Mutations in a minibinder against the crossover junction endodeoxyribonuclease RuvC

Target sequence: MRALGIDPGTATMGWGIVEFNNGHLRLIDVGALTTPAGMPHPERLLQLYNGLRAIIERLRPDTAAVEELFFGKNVNTALTVGQARGVALLALAQAGIPVHEYKPLAVKQAVAGYGGADKRQMQEMVRLTLGLATIPRPDDAADALAIAICHAYTAPTLQRFGLS

Starting binder: MEEVYKELEKYFPKEDVEVFKKLIEKFSKFSGEGELKFKIEKDAVFILGPIEIADEFNEEDSEEFRKRGYFVFGVLHEDKVVIAFEKLN

Structure prediction before any mutation:
Amino acid sequence: MRALGIDPGTATMGWGIVEFNNGHLRLIDVGALTTPAGMPHPERLLQLYNGLRAIIERLRPDTAAVEELFFGKNVNTALTVGQARGVALLALAQAGIPVHEYKPLAVKQAVAGYGGADKRQMQEMVRLTLGLATIPRPDDAADALAIAICHAYTAPTLQRFGLS
Amino acid sequence: MEEVYKELEKYFPKEDVEVFKKLIEKFSKFSGEGELKFKIEKDAVFILGPIEIADEFNEEDSEEFRKRGYFVFGVLHEDKVVIAFEKLN
């Protein structure tokens, strides 16, 4: 099973793809889609869409995941994240790829084994889990891998108990 | 419970079985005896229980198994959690 994790944002959209086979998890690829601040917003969204489409076409994930949105104090940030997230959902739907949502706590529990991990601990656990020499950069890419790892573990684990 | 320990002894070394027994006893005391379900496989252990056992499984517990070569992760689902322990080869 090949799982795509997405950390949406207009300036930077992190993405990571992992493959889970027979209890083994490995990195397929990871990166970030970026857009210039001076570019008009609709064109930034189009650039994210086209970039994500190209990644999906090239790497062929079977399934995808995003974190659940929370309404924060900054309405403008929530709106721009939501718009980038909508673009990602559209590209995935167009490709016929099922999408799942995870709470931040579920991602922590999956990657660190417990819910109390901080951001640095999470990034270190991503590195160790995937057998990497260094923590992936930028932070958005590492965050996307954490989401992908969570997703890769969830379905097979629940299936063992007849859940889902 | 005795059947769970027999199954662990079938697939895992004695010292690892003792660590699993201590953890299962900890979870049983917290959650109640009949609330846990197990899937024990050649290279993996899965423990399903009420979501509250996630709070009982901490960083120290996780590290105990990682030092012994286990990959440790958890899956939250509704009001339940699965804590998993897999050997990497």
């Amino acid at each position: 099973m090949r799982a795509l994790g997405i950390d949406p944002g207009t300036a930077t959209m992190g993405w990571g793809i992992v493959e889970f086979n027979n209890g083994h998890l490995r990195l397929i690829d990871v990166g970030a889609l970026t857009t210039p601040a001076g570019m008009p917003h609709p064109e930034r969204l189009l650039q994210l869409y086209n970039g994500l489409r190209a990644i999906i076409e090239r790497l062929r994930p079977d399934t995808a995941a995003v974190e659940e949105l929370f309404f924060g104090k900054n309405v403008n940030t929530a709106l721009t994240v939501g718009q980038a997230r909508g673009v990602a959902l559209l590209a995935l739907a167009q490709a016929g790829i099922p999408v799942h949502e995870y709470k931040p706590l579920a991602v922590k529990q999956a990657v660190a084994g417990y819910g109390g991990a901080d951001k640095r601990q999470m990034q270190e656990m991503v590195r160790l889990t995937l057998g990497l020499a260094t923590i992936p950069r930028p932070d958005d890419a590492a965050d996307a891998l954490a989401i992908a790892i969570c997703h890769a573990y969830t379905a097979p684990t629940l299936q063992r108990f007849g859940l889902s | 419970m005795e059947e769970v320990y027999k199954e662990l002894e079938k697939y895992f070394p004695k010292e690892d079985v003792e660590v699993f027994k201590k953890l299962i006893e900890k979870f049983s005391k917290f959650s109640g005896e009949g609330e846990l379900k197990f899937k024990i496989e050649k290279d993996a252990v899965f423990i399903l229980g009420p979501i509250e056992i996630a709070d009982e499984f901490n960083e120290e517990d996780s590290e105990e198994f990682r030092k012994r070569g286990y990959f440790v992760f958890g899956v939250l689902h509704e009001d339940k959690v699965v804590i998993a322990f897999e050997k990497l080869n």

All structures and binding outcomes here were computed, and none was measured in an experiment.

Step 1. R66Y+F73I was predicted to impair binding severely. In the starting design, Arg66 hydrogen-bonded to the backbone of target Ala112 and lay against Met125, while binder Phe73 covered target Ala110, Tyr153 and Thr157. The mutant could not be docked reliably, so its contacts were unknown and neither mutation could be singled out.

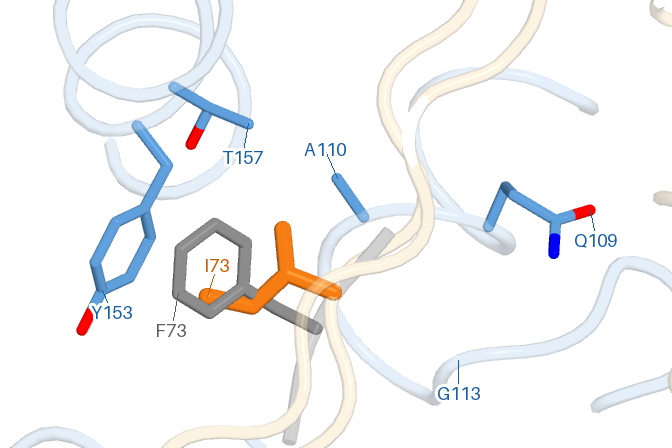
F73I near target Ala110, Tyr153 and Thr157, with the old side chain in gray, the new one in orange and target residues in blue. Throughout, dashed lines are the polar contacts of just the one model drawn; a bond that most other predictions lack is treated as absent in the text.

Step 2. F57L+F71W+F73L scored below the parent, still the starting design. In a binder loop, Leu57 only grazed the target Gly113 that phenylalanine had rested on. On strand 3, Trp71 added target Ile149 to its contacts with Thr129 and Tyr153, but Leu73 lost Thr157. Thinner packing at 57 and 73 may have outweighed both the larger ring and a new backbone hydrogen bond from binder Val72 to target Gly113.

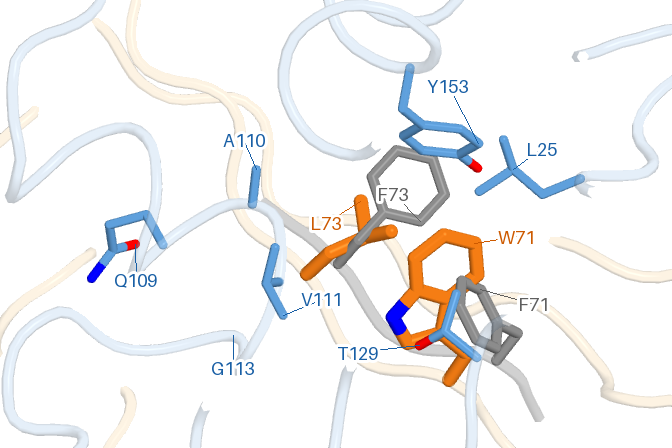
F71W and F73L near target Ala110, Thr129 and Tyr153.

Step 3. With K39R+L48M, predicted affinity was lower. On strand 1, Arg39 traded lysine's packing against target Arg160 for a hydrogen bond to that residue's backbone. On strand 2, Met48 kept leucine's contact with target Phe161 but not with Leu163. The new bond may not have repaid the lost packing.

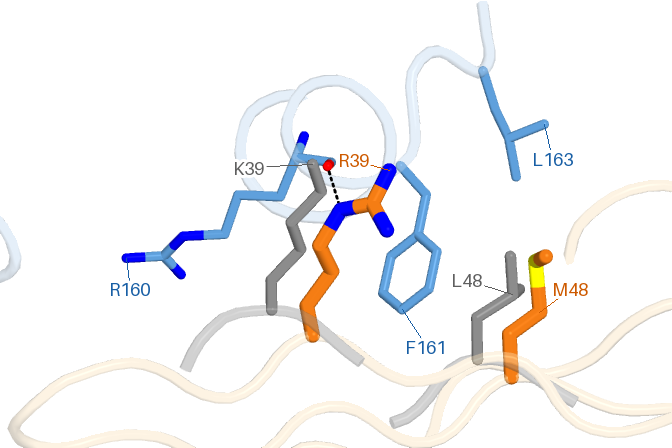
K39R and L48M beside target Arg160, Phe161 and Leu163.

Step 4. E41R+F73Y was expected to hurt binding. Binder Glu41 had formed a salt bridge with target Arg160, and arginine put two positive charges close together instead. Repulsion was a likely cause, although binder Tyr73 also lost target Thr157 while keeping Ala110 and Tyr153.

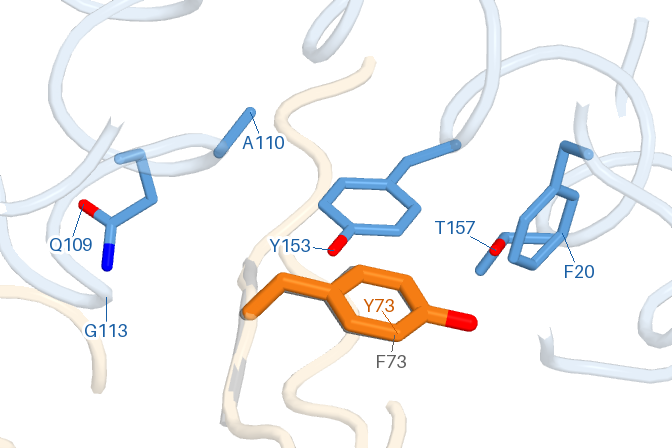
F73Y near target Ala110, Tyr153 and Thr157.

Step 5. F38I+E59I+F73L was predicted to diminish binding sharply. Binder Phe38 had only brushed target Phe161, Glu59 on helix 4 had leaned on target Tyr114, and Phe73 was central to the interface. No dependable pose emerged to show which change mattered.

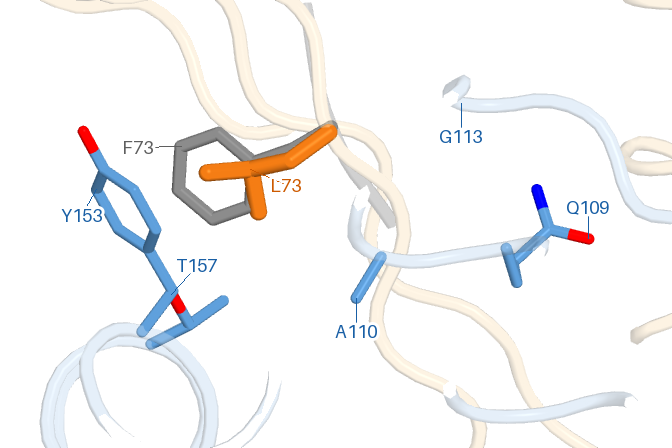
F73L with target Ala110, Tyr153 and Thr157.

Step 6. S62V was predicted to improve binding greatly. Ser62, on binder helix 4, had made only marginal contact with target Ala112, whereas valine packed against the target loop at Gly113 and Tyr114. Its branched, nonpolar side chain probably filled space that the small, polar serine had left open. This design became the parent.

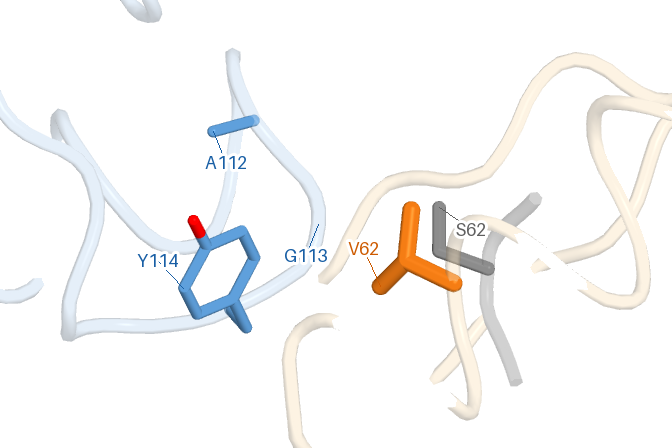
S62V beside target Ala112, Gly113 and Tyr114.

Step 7. F46K+L48I scored far below the new parent. Both positions lay on binder strand 2, where Phe46 had packed against target Arg160 and Phe161, and Leu48 against Phe161 and Leu163. Lysine removed an aromatic ring and brought positive charge toward Arg160, a plausible cost, but the mutant's placement was too uncertain to confirm it.

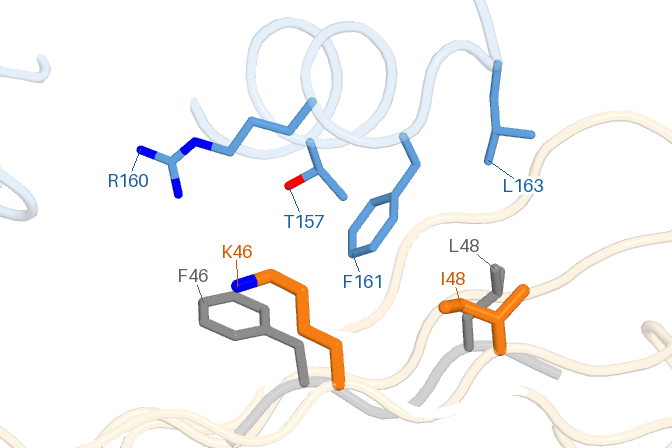
F46K and L48I near target Arg160, Phe161 and Leu163.

Step 8. For F38L+F46L+G74A, predicted affinity was much lower. The contacts did little to explain this: both leucines kept their predecessors' partners, and binder Glu86 even gained a salt bridge to target Arg160. On strand 3, Ala74 retained glycine's backbone hydrogen bonds to target Gln109 and Ala110 but set a methyl group against Gln109, possibly crowding a close backbone approach.

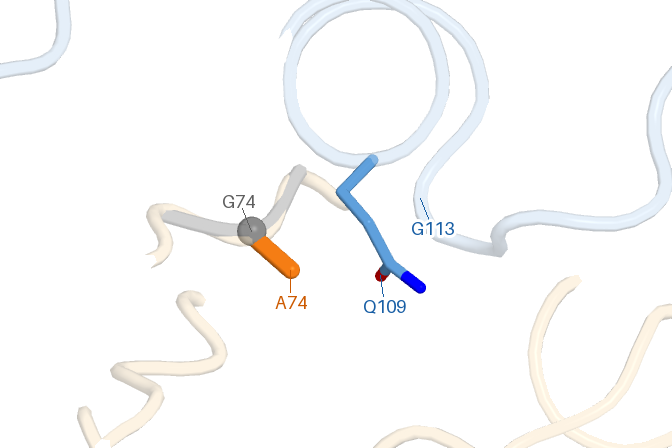
G74A next to target Gln109 and Gly113.

Step 9. R66K+G74A was expected to hurt binding badly. On helix 4, the shorter Lys66 lost arginine's hydrogen bond to target Ala112 and scarcely reached Met125. Binder Ala74 again kept its backbone bonds and pressed on target Gln109. Two large declines sharing G74A suggested that the position had little room, though the mutation was never tested alone.

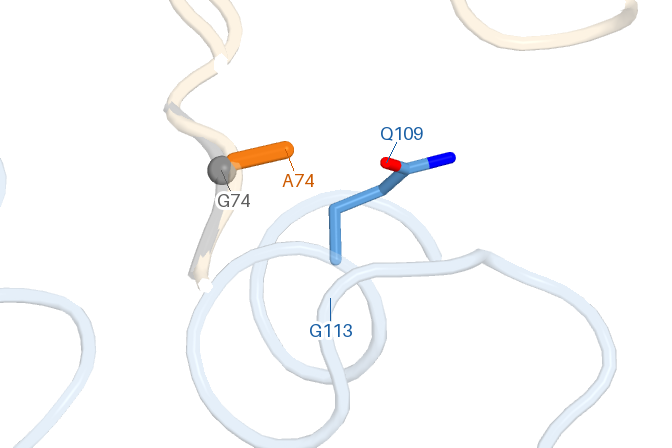
G74A with target Gln109 and Gly113.

Step 10. F73H was predicted to impair binding. Histidine held on to target Tyr153 but not Ala110, and binder Val75 also lost touch with Tyr153. In this parent, the smaller, more polar ring apparently covered the patch less well than phenylalanine.

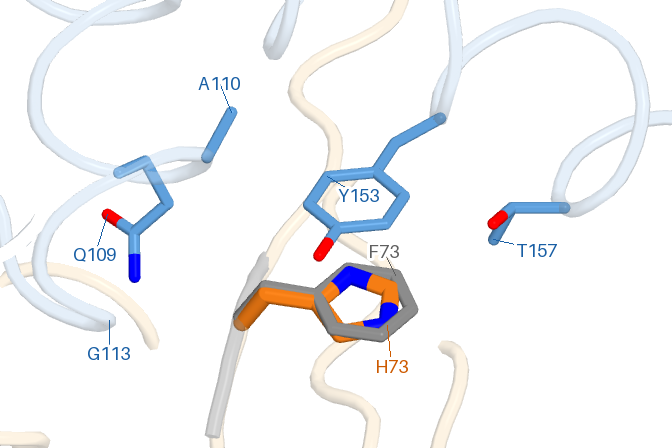
F73H near target Ala110 and Tyr153.

Step 11. K39R+E59K+F71L was predicted to boost binding. Binder Lys39 had touched only target Phe161 in this parent, and Arg39 added both packing and a backbone hydrogen bond with Arg160. Lys59 stayed on target Tyr114 but gave up glutamate's hydrogen bond to Gln121, while Leu71 contacted target Tyr153 in place of Thr129. Elsewhere, binder His77 gained a bond to the backbone of target Leu163, and Lys37, Leu48 and Val75 each lost a contact. No single mutation could be credited, especially as K39R had accompanied a decline in step 3. All three were carried forward.

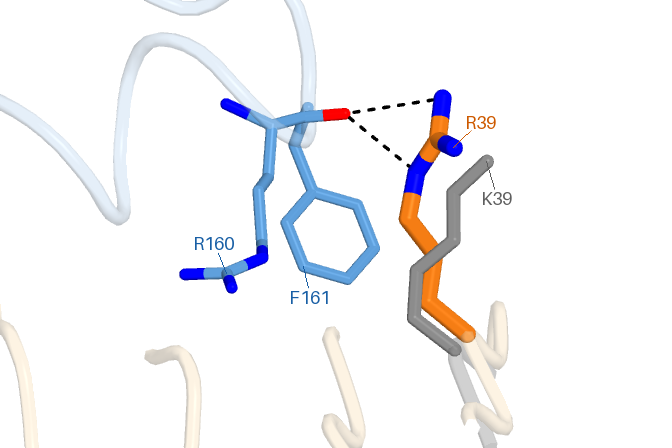
K39R beside target Arg160 and Phe161.

Step 12. K59R+F73W+V75T scored far below this parent. Binder Arg59 still lay on target Tyr114, but Trp73 kept only Tyr153 and lost Ala110, perhaps because it was too bulky to settle there. Thr75 retained valine's contacts with target Thr154, Thr157 and Leu158, yet brought a hydroxyl into a largely nonpolar site, where burial may have been costly.

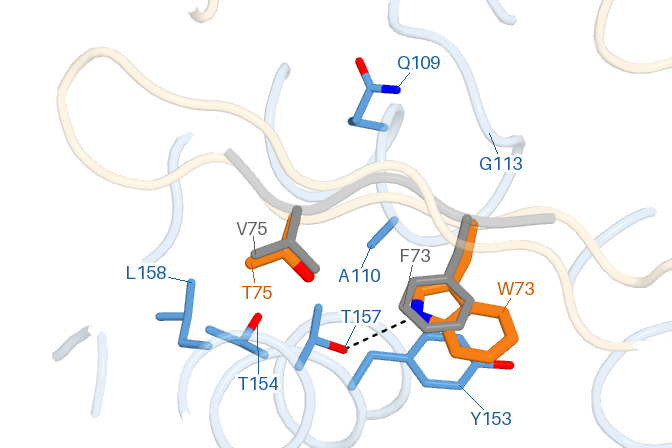
V75T and F73W near target Ala110, Tyr153, Thr154, Thr157 and Leu158.

Step 13. R39K+F46Y left predicted affinity about the same. Binder Lys39 lost the hydrogen bond to the backbone of target Arg160, while Tyr46 gained a bond to that residue. Both still packed against Arg160 and Phe161, so the changes may have offset each other. The parent was kept.

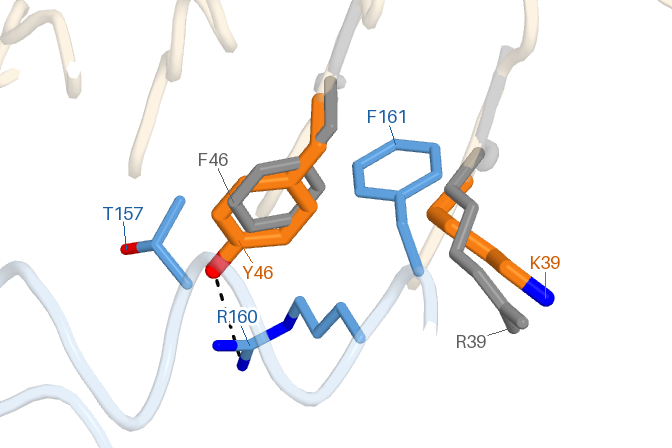
F46Y and R39K beside target Arg160 and Phe161.

Step 14. V4I+D61R was predicted to diminish binding. Neither position, on binder helices 1 and 4 respectively, touched the target consistently before or after. Binder Lys37, Phe46 and Leu48 actually gained contacts, so the interface did not explain the result.

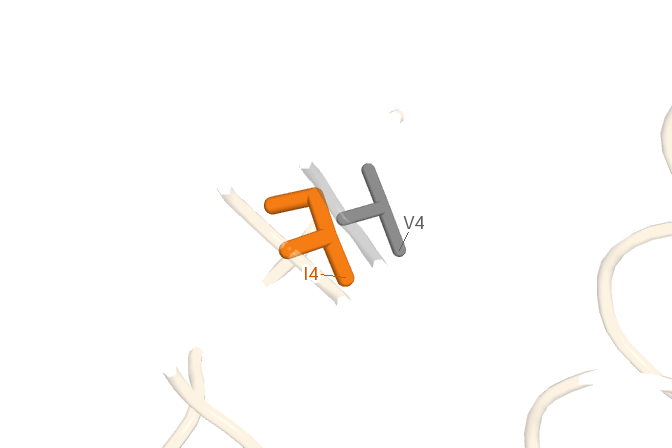
V4I, with no target residue close enough to be drawn.

Step 15. V75Y lowered predicted affinity steeply, and no credible pose was found. Binder Val75 had nestled among target Thr154, Thr157 and Leu158. Because this was the only mutation, the likeliest reading was that the site could not accommodate tyrosine's large ring and hydroxyl.

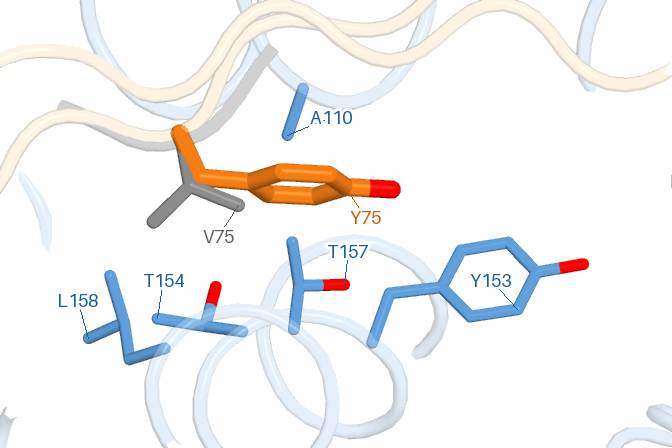
V75Y near target Thr154, Thr157 and Leu158.

Step 16. V62I+G74F+L76N was predicted to impair binding heavily. Binder Ile62 lost valine's hold on target Gly113 and Tyr114. Phe74 lay against target Gln109 and Gly113 without glycine's backbone hydrogen bonds, and polar Asn76 hardly engaged the Leu105, Ala106 and Gln109 patch that leucine had covered. Binder Arg66 lost its contacts too, and new ones appeared at target Phe20 and Gly23, suggesting that the whole binder had shifted.

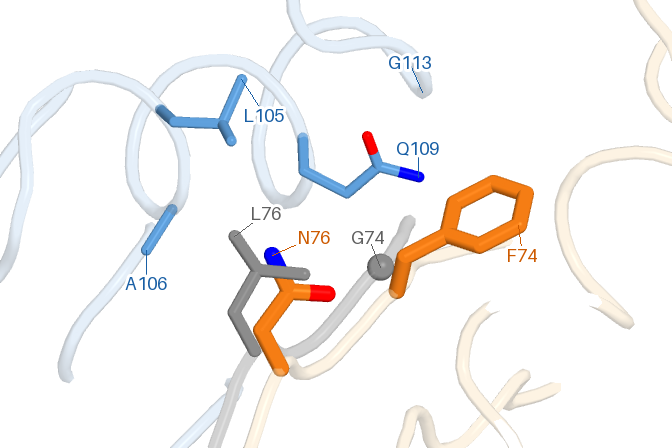
G74F and L76N near target Leu105, Ala106, Gln109 and Gly113.

Step 17. K59Q scored level with the parent and was not kept. Glutamine preserved the packing on target Tyr114 and added a hydrogen bond to it, while small gains and losses occurred elsewhere. Binder position 59 therefore did not seem to need a positive charge.

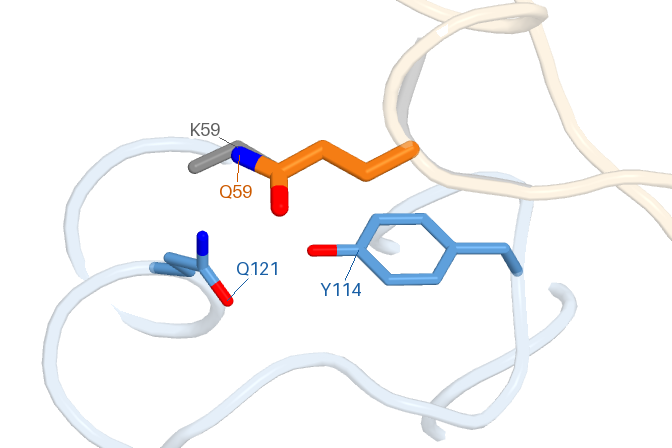
K59Q near target Tyr114 and Gln121.

Step 18. With F73H+I83F, predicted affinity was higher. Unlike in step 10, binder His73 kept both target Ala110 and Tyr153. On strand 4, Phe83 lightly touched target Gln109 and Gly113, where isoleucine had made no lasting contact. Binder Lys37 regained target Phe161 and Leu71 moved from Tyr153 to Thr129, while Arg66 and His77 lost their hydrogen bonds. These mixed changes did not clearly explain the gain. Phe83 may have helped seat the histidine, but the parent had also changed since step 10. Both mutations were kept.

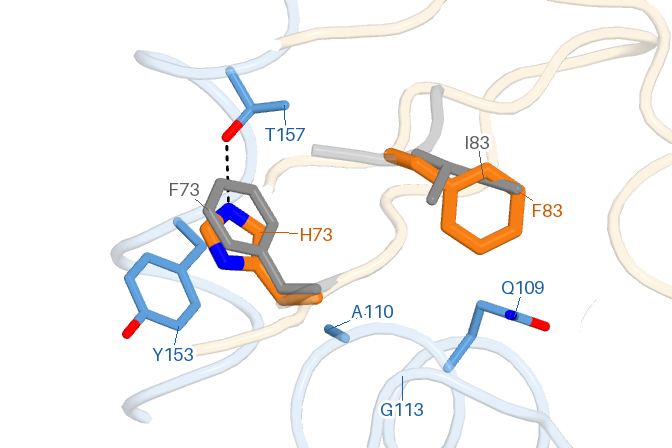
F73H and I83F near target Gln109, Ala110, Gly113 and Tyr153.

The step 18 design, carrying K39R+E59K+S62V+F71L+F73H+I83F, was the best overall. It scored far above the start, and its interface was modelled with confidence.

Final binder: MEEVYKELEKYFPKEDVEVFKKLIEKFSKFSGEGELKFRIEKDAVFILGPIEIADEFNKEDVEEFRKRGYLVHGVLHEDKVVFAFEKLN

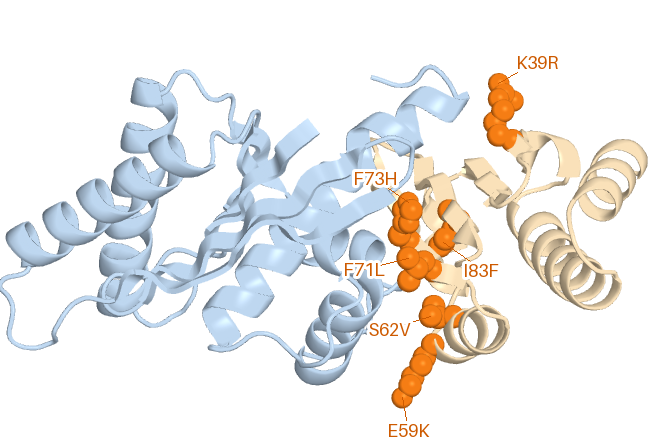
The final complex, with the target in pale blue, the binder in pale orange and the side chains that differ from the start as orange spheres.

The predictions favored a binder whose strand 3 lay close against the target. Gly74 made backbone hydrogen bonds to target Gln109 and Ala110, and every design with a side chain there fared much worse, though always with other mutations. Beside it, the models preferred small, nonpolar Val75 among target Thr154, Thr157 and Leu158, and retained Leu76 over Leu105, Ala106 and Gln109. Position 73 did best with a modest ring reaching both target Ala110 and Tyr153: phenylalanine, or histidine in the final background.

On helix 4, the clearest predicted gain came from compact, nonpolar Val62 against target Gly113 and Tyr114. Lysine and glutamine served equally at 59, and Arg66 stayed on target Met125, although its hydrogen bond was absent from the best design. Around target Arg160 and Phe161, the predictions favored an aromatic residue at 46, acidic Glu41 and a long side chain at 39, with Leu48 and Val82 also packing on Phe161.

The predictions argued most directly against tyrosine at 75. Less certainly, since the changes came in combination, they disfavored any side chain at 74, polar replacements at 75 and 76, and positive charge at 41 or 46. Added hydrogen bonds did not reliably raise predicted affinity, and a close nonpolar fit appeared to matter more.